Tuning a nanobody against a DUF3224 domain-containing protein

A phenylalanine on a loop is the landmark of this site, which also takes in tryptophans, a histidine and a methionine on nearby strands. The target is a DUF3224 domain-containing protein from Planctomycetota, possibly a single domain of it, and the binder is a nanobody. All structures and binding outcomes here are computed predictions, with nothing measured at the bench.

Target: MRIQCEGWWQQEFLGKQAMEPLSLDFRDGAISGSGRDVVGPFTMTGMIREGSVAIDKQYVGQHSARYLGQFDGEGSMQGTWHIGTMTGPWMIYLRGKNAAGADVADVRIVGE

Starting nanobody: EVQLVESGGGLVQAGGSLRLSCVASGITSPPLLMAWYRQPPGNERDWVATIFLGAIKYADSVKGRFTVSRDNAKNTLYLQMNSLEPEDTATYYCWDEERKIWGQGTLVTVSS

Predicted structure:
């Protein structure tokens, strides 16, 4: 199930930084997708298991970050990102739209 | 053993330009969160700009006049300073936030 998402991450000195666009595919607990933010384009790969979220965010041709957090079961995921010893918060909202922009009936199933 | 070495400081007339370099050596991974600071004679060290990954934030006093850039292949952080004013006179330092290390500094003197 591919969903157009909204998200942000925060860093102490830069403040909140949007991830736009952000497109994620959820299948059998696996997460894959891509997006863009102020740093540049990136891919995401990861998992949801029992509400726990783990994502490897790879900036294309650059470094990667580890996103760890929780899915609330109602359309948002949130937690902390990690690069070495650096960390900060992130949030992703599952907007409930597929790749064609049509509403998805129930985003809660992405945690199943 | 990680070291930061600044260079490019010197004497310049008001309205002039200088480009500072900060070369990181002894590292096994790119410095991802770095900053420029400056210490005016007899004053505290003041924040100038921060670069996190590819995202940059400037102090209001230098915005529009100073530009940060980075060459990851050379592990070098740059500060391009334009439209220099006497109040820009300071020792300029680079800072690696992840490793908590300072460079030795490079003196910039702006004369009227």
């Amino acid at each position: 199930m591919r969903i157009q998402c909204e998200g942000w991450w925060q860093q102490e000195f830069l403040g909140k930084q949007a991830m736009e666009p952000l497109s994620l595919d959820f299948r059998d607990g696996a997460i894959s997708g891509s997006g863009r933010d102020v740093v540049g384009p990136f891919t995401m790969t990861g998992m949801i298991r029992e509400g726990s979220v783990a994502i490897d965010k790879q900036y294309v041709g650059q470094h990667s970050a580890r996103y760890l957090g929780q899915f609330d079961g109602e359309g948002s995921m949130q937690g902390t990102w990690h690069i070495g010893t650096m960390t900060g918060p992130w949030m992703i909202y599952l907007r409930g739209k597929n790749a064609a922009g049509a509403d998805v009936a129930d985003v809660r199933i992405v945690g199943e | 053993e990680v070291q930061l070495v600044e260079s490019g400081g010197g004497l310049v007339q008001a309205g002039g330009s200088l480009r500072l370099s900060c070369v990181a050596s002894g590292i096994t991974s790119p410095p991802l969160l770095m900053a420029w600071y400056r210490q005016p004679p007899g004053n505290e060290r003041d924040w100038v700009a921060t670069i996190f990954l590819g995202a940059i934030k400037y102090a209001d006093s230098v915005k529009g006049r100073f530009t940060v850039s980075r060459d990851n292949a050379k592990n070098t952080l740059y500060l391009q300073m334009n439209s220099l004013e006497p109040e820009d006179t300071a020792t300029y330092y680079c800072w690696d936030e992840e490793r908590k290390i300072w460079g030795q500094g490079t003196l910039v003197t702006v004369s009227s």

Numbering runs sequentially along each chain, not by an antibody scheme. Each round mutates the incumbent, meaning the best nanobody so far.

Round 1 is Lys57Met in CDR2, where the lysine hydrogen-bonds to the backbone of target Phe13 and rests against Leu14. For binding, the mutation is predicted to be detrimental. No reliable bound arrangement emerges, though methionine's inability to donate that hydrogen bond is a plausible cause.

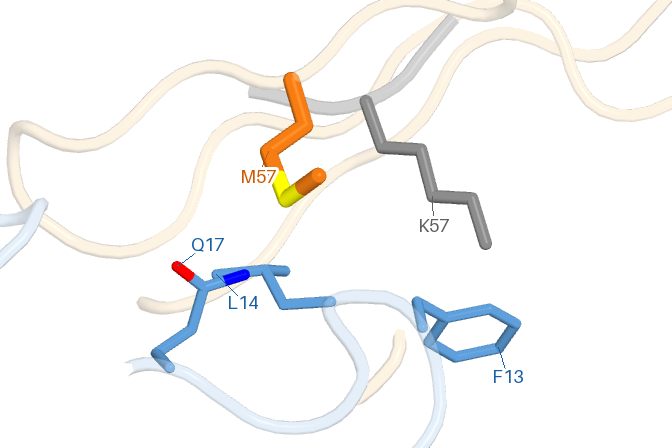
Lys57Met beside target Phe13, Leu14 and Gln17, with the old side chain gray, the new one orange and target residues blue. Each close-up shows one of several predicted models, with close polar atoms joined by dashes; the discussion ignores those that don't recur across predictions.

Round 2 tries Phe52Leu in CDR2, whose ring lies among target Trp9, Gln11, Leu14, Trp81, Ile83 and Met86. Engineered into the incumbent, it loosens predicted binding. The mutant cannot be placed with confidence, but leucine probably fills this largely hydrophobic patch less well.

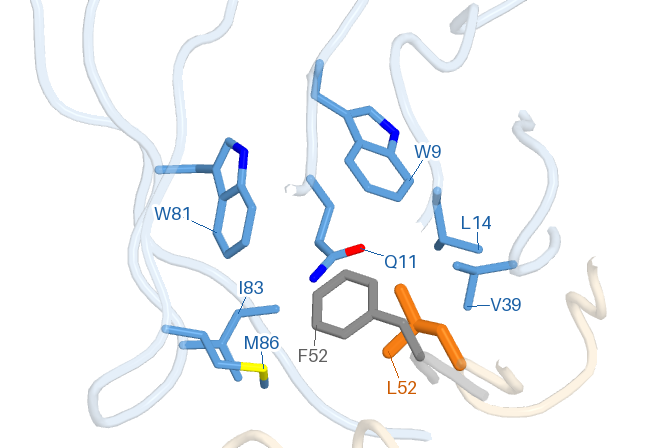
Phe52Leu among target Trp9, Gln11, Leu14, Trp81, Ile83 and Met86.

Round 3 makes Gly54Ser at a CDR2 glycine that only grazes target Val39. Bearing this substitution, the nanobody is predicted to bind more strongly, and it becomes the incumbent. Serine hydrogen-bonds to the target's Val39 backbone and to Gln62, which seems to outweigh a lost contact between binder Thr50 and target Phe13.

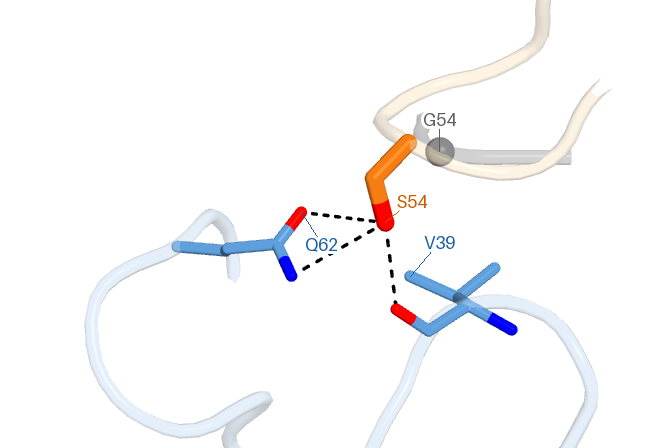
Gly54Ser with target Val39 and Gln62.

Round 4 moves to CDR1 with Leu33His, replacing a leucine that touches target Gln11, Phe13 and Met86. Against the incumbent, it likely loses on predicted binding. There is no dependable pose to inspect, but a polar ring may sit poorly between phenylalanine and methionine.

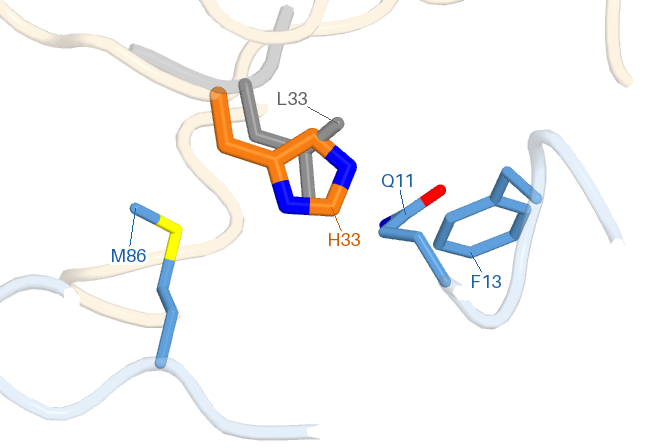
Leu33His with target Gln11, Phe13 and Met86.

Round 5 is Thr50Val, at a CDR2 threonine that now hardly reaches target Phe13. The variant is modelled to bind more strongly than the incumbent and is carried forward. Valine meets target Phe13 and Leu14, and trading a hydroxyl for a methyl presumably suits these greasy neighbours. Elsewhere, binder Leu32 gains target Ile83, binder Lys57 recovers its backbone hydrogen bond, and binder Glu98 leaves target Met86.

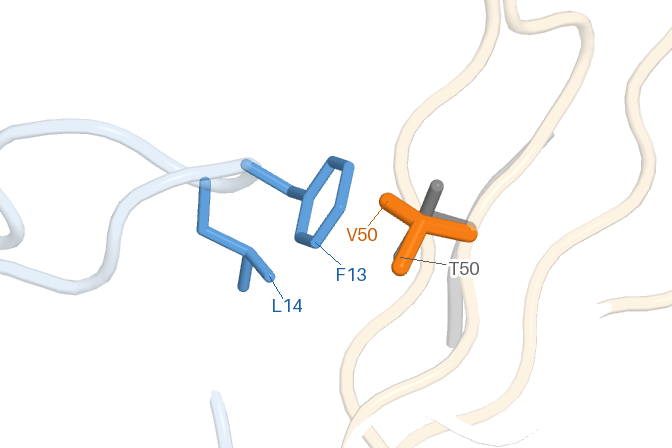
Thr50Val with target Phe13 and Leu14.

Round 6 tests Lys57Leu, with the lysine bonded to the target's Phe13 backbone and touching Leu14. Predicted binding worsens. Leucine keeps the Leu14 contact but lacks the hydrogen bond, suggesting, as methionine did, that hydrophobic contact alone is not enough.

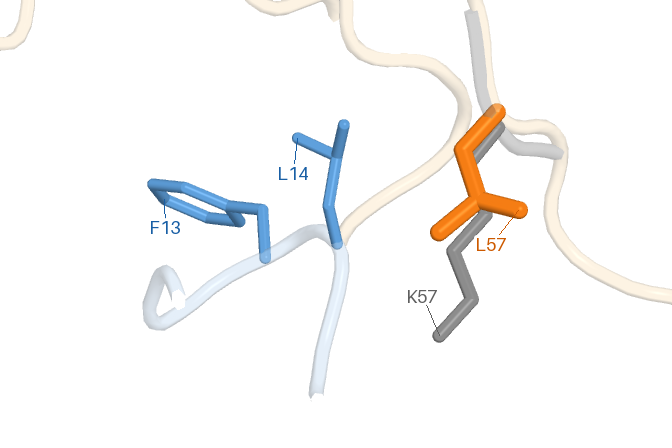
Lys57Leu with target Phe13 and Leu14.

Round 7, Phe52Tyr, adds a hydroxyl to the ring contacting target Trp9, Gln11, Leu14, Trp81 and Met86. The computed effect on binding is detrimental. Tyrosine keeps Trp9 and Leu14 but trades the rest for target Val39 and a hydrogen bond to His63, while binder Ser54 swaps its bond to target Gln62 for one to the Val38 backbone. Accommodating the hydroxyl apparently pulls the ring out of its seat.

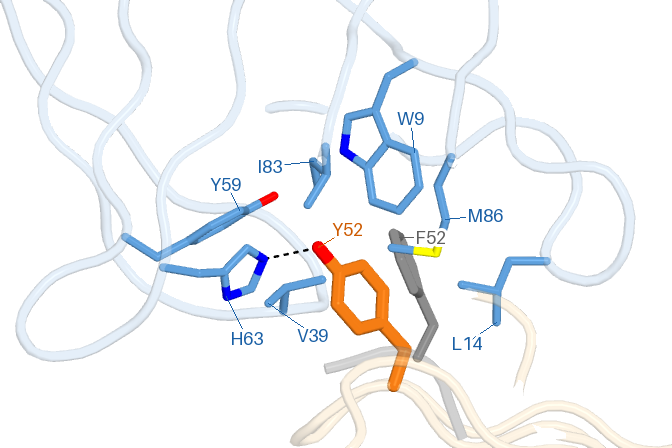
Phe52Tyr with target Trp9, Leu14, Val39 and His63.

Round 8 is Leu53Ile in CDR2, where leucine lies against target Val39, Tyr59 and His63. The mutation roughly preserves predicted binding, and the incumbent stays. Isoleucine holds those contacts and adds target Gln62, so the spot seems to tolerate different branching at the same size.

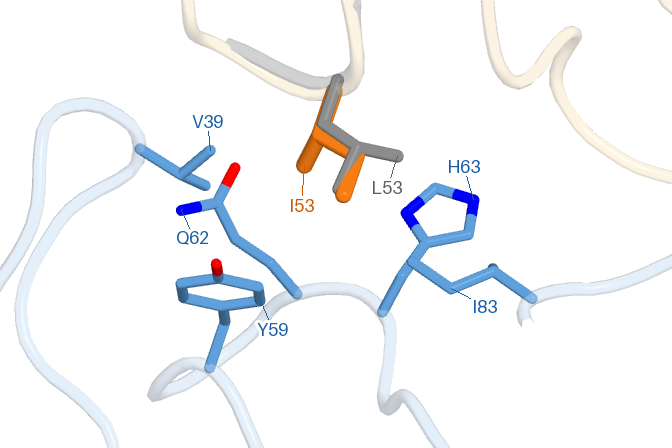
Leu53Ile with target Val39, Tyr59, Gln62 and His63.

Round 9 brings Glu98His to CDR3, where glutamate hydrogen-bonds to the backbone of target Thr85. With this substitution, the nanobody is predicted to bind far less strongly. Histidine still touches Thr85 but makes no such bond, probably because it cannot match the carboxylate as an acceptor there.

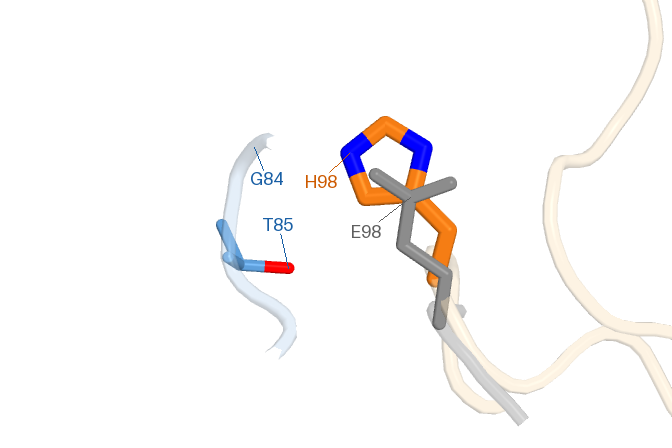
Glu98His with target Gly84 and Thr85.

Round 10, Leu32Val, shortens a CDR1 side chain touching target His63, Ile83 and Met86. It likely wins on computed binding and becomes the incumbent. Valine keeps Ile83 and Met86 while releasing His63, and target Met86 gains binder Glu98 as a neighbour but loses binder Phe52. The smaller residue may ease crowding, although the contacts offer no clear explanation.

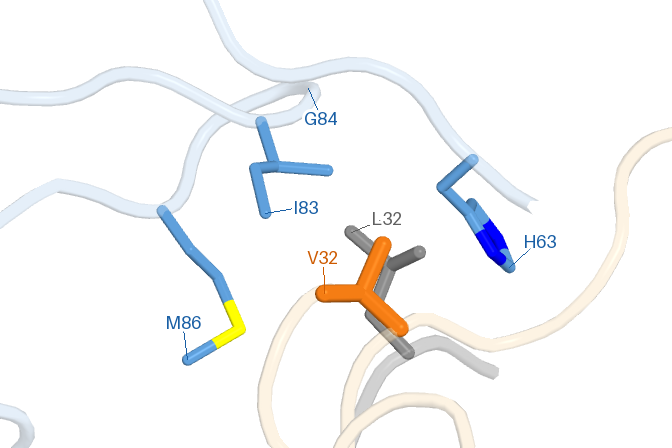
Leu32Val with target His63, Ile83, Gly84 and Met86.

Round 11 repeats Phe52Leu on this background, where the ring contacts target Trp9, Gln11, Leu14 and Trp81. The variant is predicted to bind much less strongly than the incumbent. Leucine reaches only Trp9 and Leu14, and other contacts slip, including the bond from binder Glu98 to target Thr85. An underfilled patch may unsettle the wider interface.

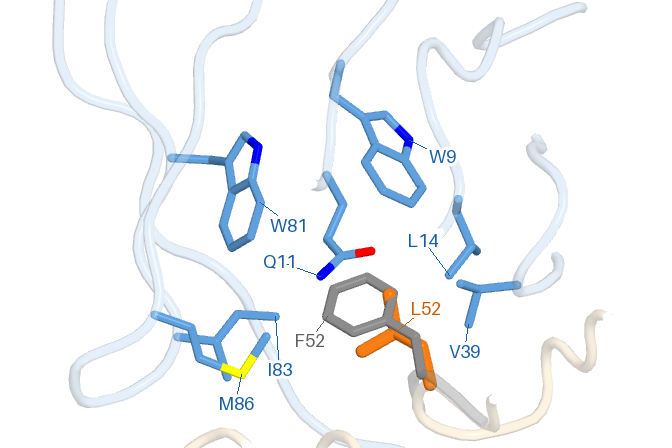
Phe52Leu with target Trp9, Gln11, Leu14 and Trp81.

Round 12 is Val50Met, lengthening a side chain that leans on target Phe13. Modelled binding worsens. Methionine contacts target Leu14 instead, and the binder's framework Trp47 also loses Phe13. A compact nonpolar residue appears to fit best beside that ring.

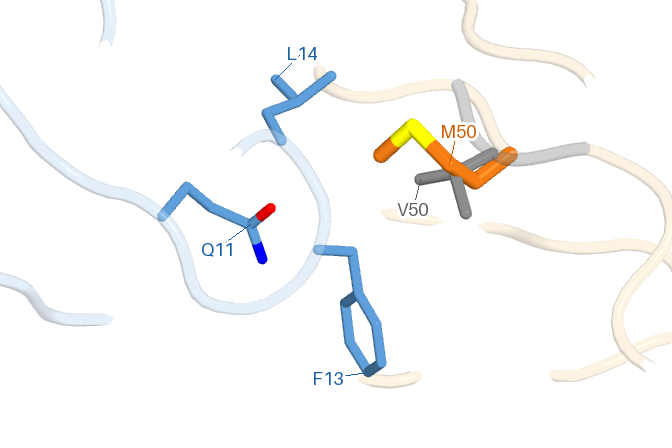
Val50Met with target Gln11, Phe13 and Leu14.

Round 13 tries Leu53Phe, with the leucine touching target Val39, Tyr59, His63 and Ile83. For predicted binding, this is strongly detrimental. Phenylalanine keeps the same partners, but binder Phe52 loses target Gln11 and Trp81, and binder Ser54 loses its bond to target Gln62. The extra bulk seems to displace its neighbours, a cost you would miss by inspecting only the mutated residue.

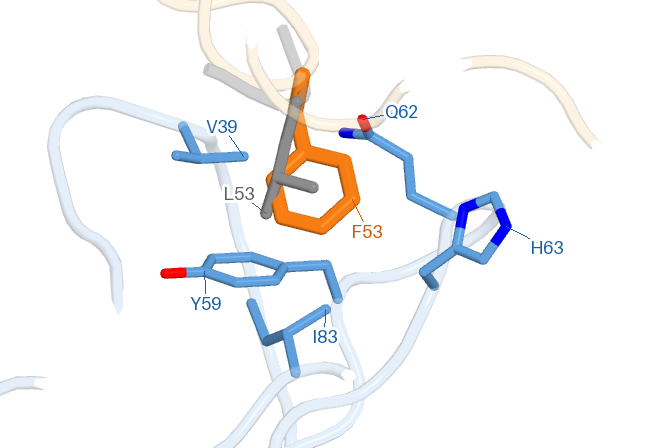
Leu53Phe with target Val39, Tyr59, Gln62, His63 and Ile83.

Round 14 revisits Phe52Tyr, starting from contacts with target Trp9, Gln11, Leu14 and Trp81. Built into this incumbent, it greatly loosens predicted binding. The ring again abandons Gln11 and Trp81 for target Val39 and a hydrogen bond to His63, while binder Leu33 loses target Phe13. The new bond apparently cannot repay the disturbed packing.

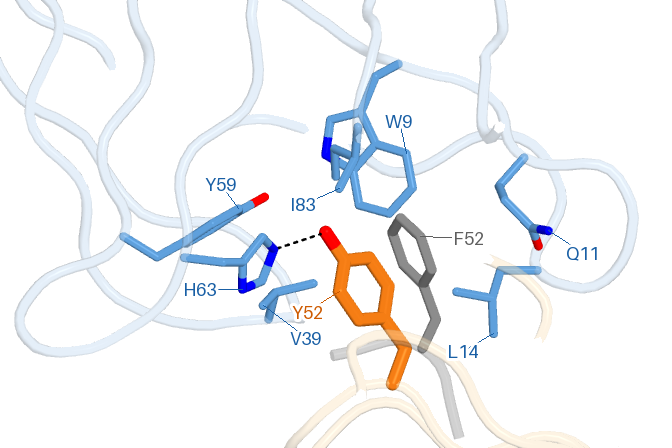
Phe52Tyr with target Trp9, Gln11, Leu14, Val39 and His63.

Round 15 is Leu33Tyr, at the leucine nestled among target Gln11, Phe13 and Met86. Carrying it, the nanobody is expected to bind far less strongly. Tyrosine retains only Met86, which suggests that the large ring cannot occupy leucine's space.

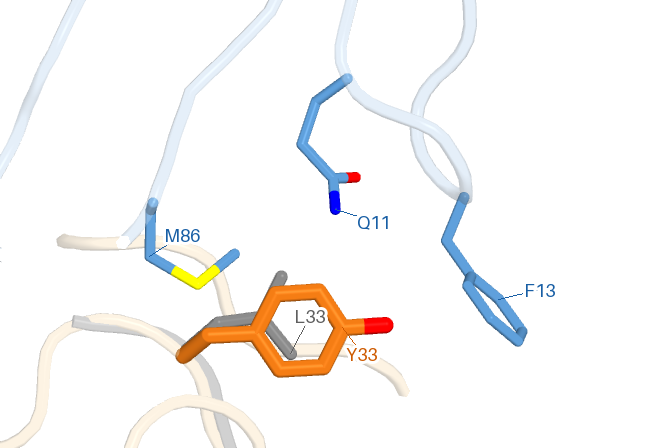
Leu33Tyr with target Gln11, Phe13 and Met86.

Round 16, Leu33Glu, puts a charge where leucine meets target Gln11, Phe13 and Met86. Against the incumbent, it likely loses on modelled binding. Glutamate hydrogen-bonds to Gln11 and still touches the others, while binder Ala55 loses target Val39. Stripping water from a carboxylate in nonpolar surroundings probably costs more than the bond returns.

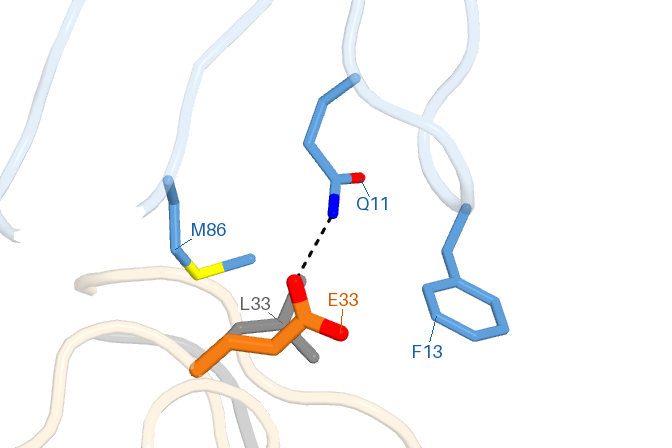
Leu33Glu with target Gln11, Phe13 and Met86.

Round 17 makes Pro31Arg at a CDR1 proline that just brushes target His63. The variant is computed to bind less strongly than the incumbent. Arginine finds no lasting partner, and although binder Pro30 picks up His63, binder Trp47 and Leu53 lose target Phe13 and Ile83, respectively. Proline may help indirectly by shaping the loop.

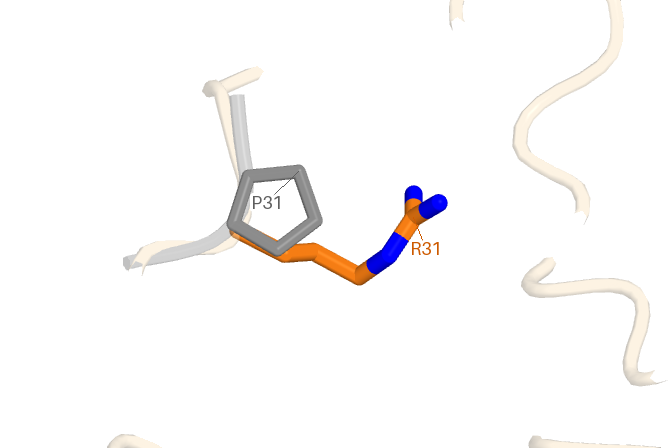
Pro31Arg, with no target residue near enough to be drawn.

Round 18 is Ser54Thr, with the serine hydrogen-bonded to the target's Val39 backbone and Gln62. Predicted binding holds about level, so serine stays. Threonine keeps only the backbone bond, hinting that this is the more useful advantage over glycine.

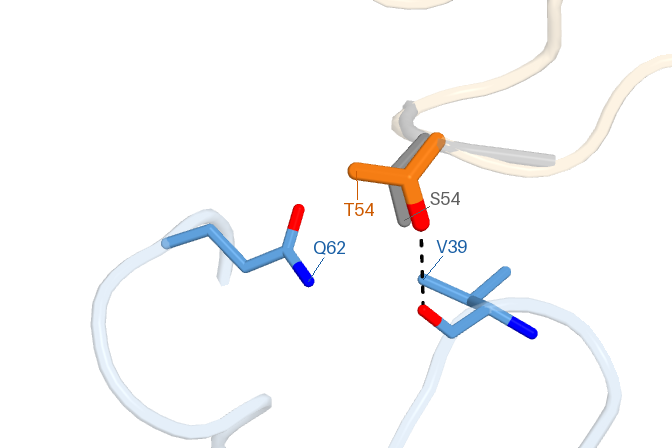
Ser54Thr with target Val39 and Gln62.

Round 19 tests Leu33Pro, again replacing the leucine against target Gln11, Phe13 and Met86. The predicted effect on binding is severely detrimental. No trustworthy complex results, but proline could both remove leucine's packing and distort the backbone.

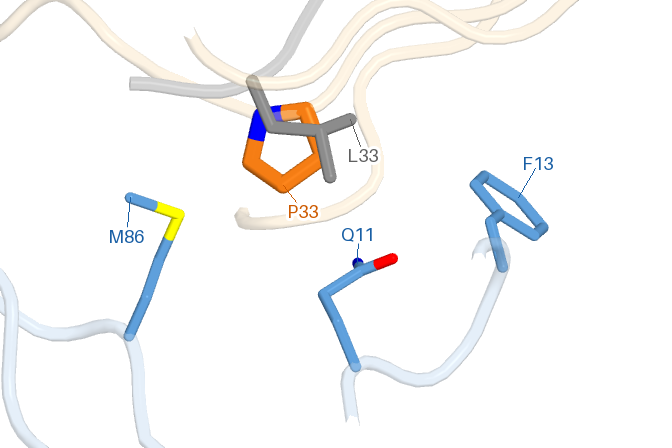
Leu33Pro with target Gln11, Phe13 and Met86.

The best design overall carries Gly54Ser, Thr50Val and Leu32Val. It is predicted to bind far better than the starting nanobody, with moderate confidence in the modelled interface.

Final nanobody: EVQLVESGGGLVQAGGSLRLSCVASGITSPPVLMAWYRQPPGNERDWVAVIFLSAIKYADSVKGRFTVSRDNAKNTLYLQMNSLEPEDTATYYCWDEERKIWGQGTLVTVSS

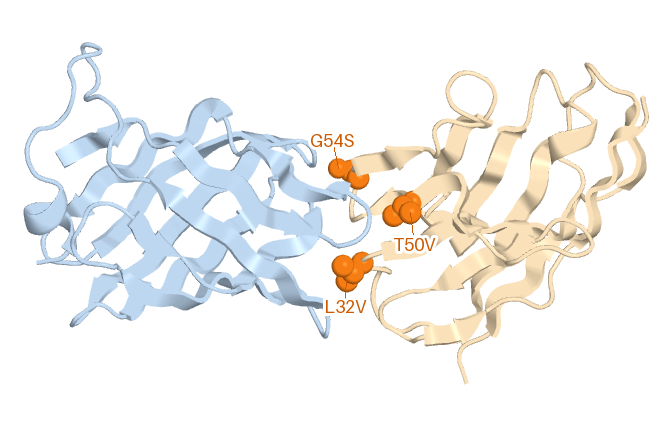
The final complex, with the target pale blue, the binder pale orange and side chains that differ from the start as orange spheres.

For this target, the predictions favor a closely fitted hydrophobic centre. Binder position 52 wants phenylalanine against target Trp9, Gln11, Leu14 and Trp81, position 33 wants leucine between target Phe13 and Met86, and position 53 takes leucine or isoleucine against target Val39, Tyr59 and His63. Compact valines suit binder position 50, beside target Phe13, and position 32, beside target Ile83 and Met86.

Around that centre, they favor side chains that hydrogen-bond to the target backbone: binder Ser54 or Thr54 to Val39, binder Lys57 to Phe13, and binder Glu98 to Thr85. They argue against removing those bonds, shrinking or hydroxylating binder Phe52, adding bulk at 50 or 53, swapping Pro31 for arginine, or putting a polar ring, an acid or proline at 33.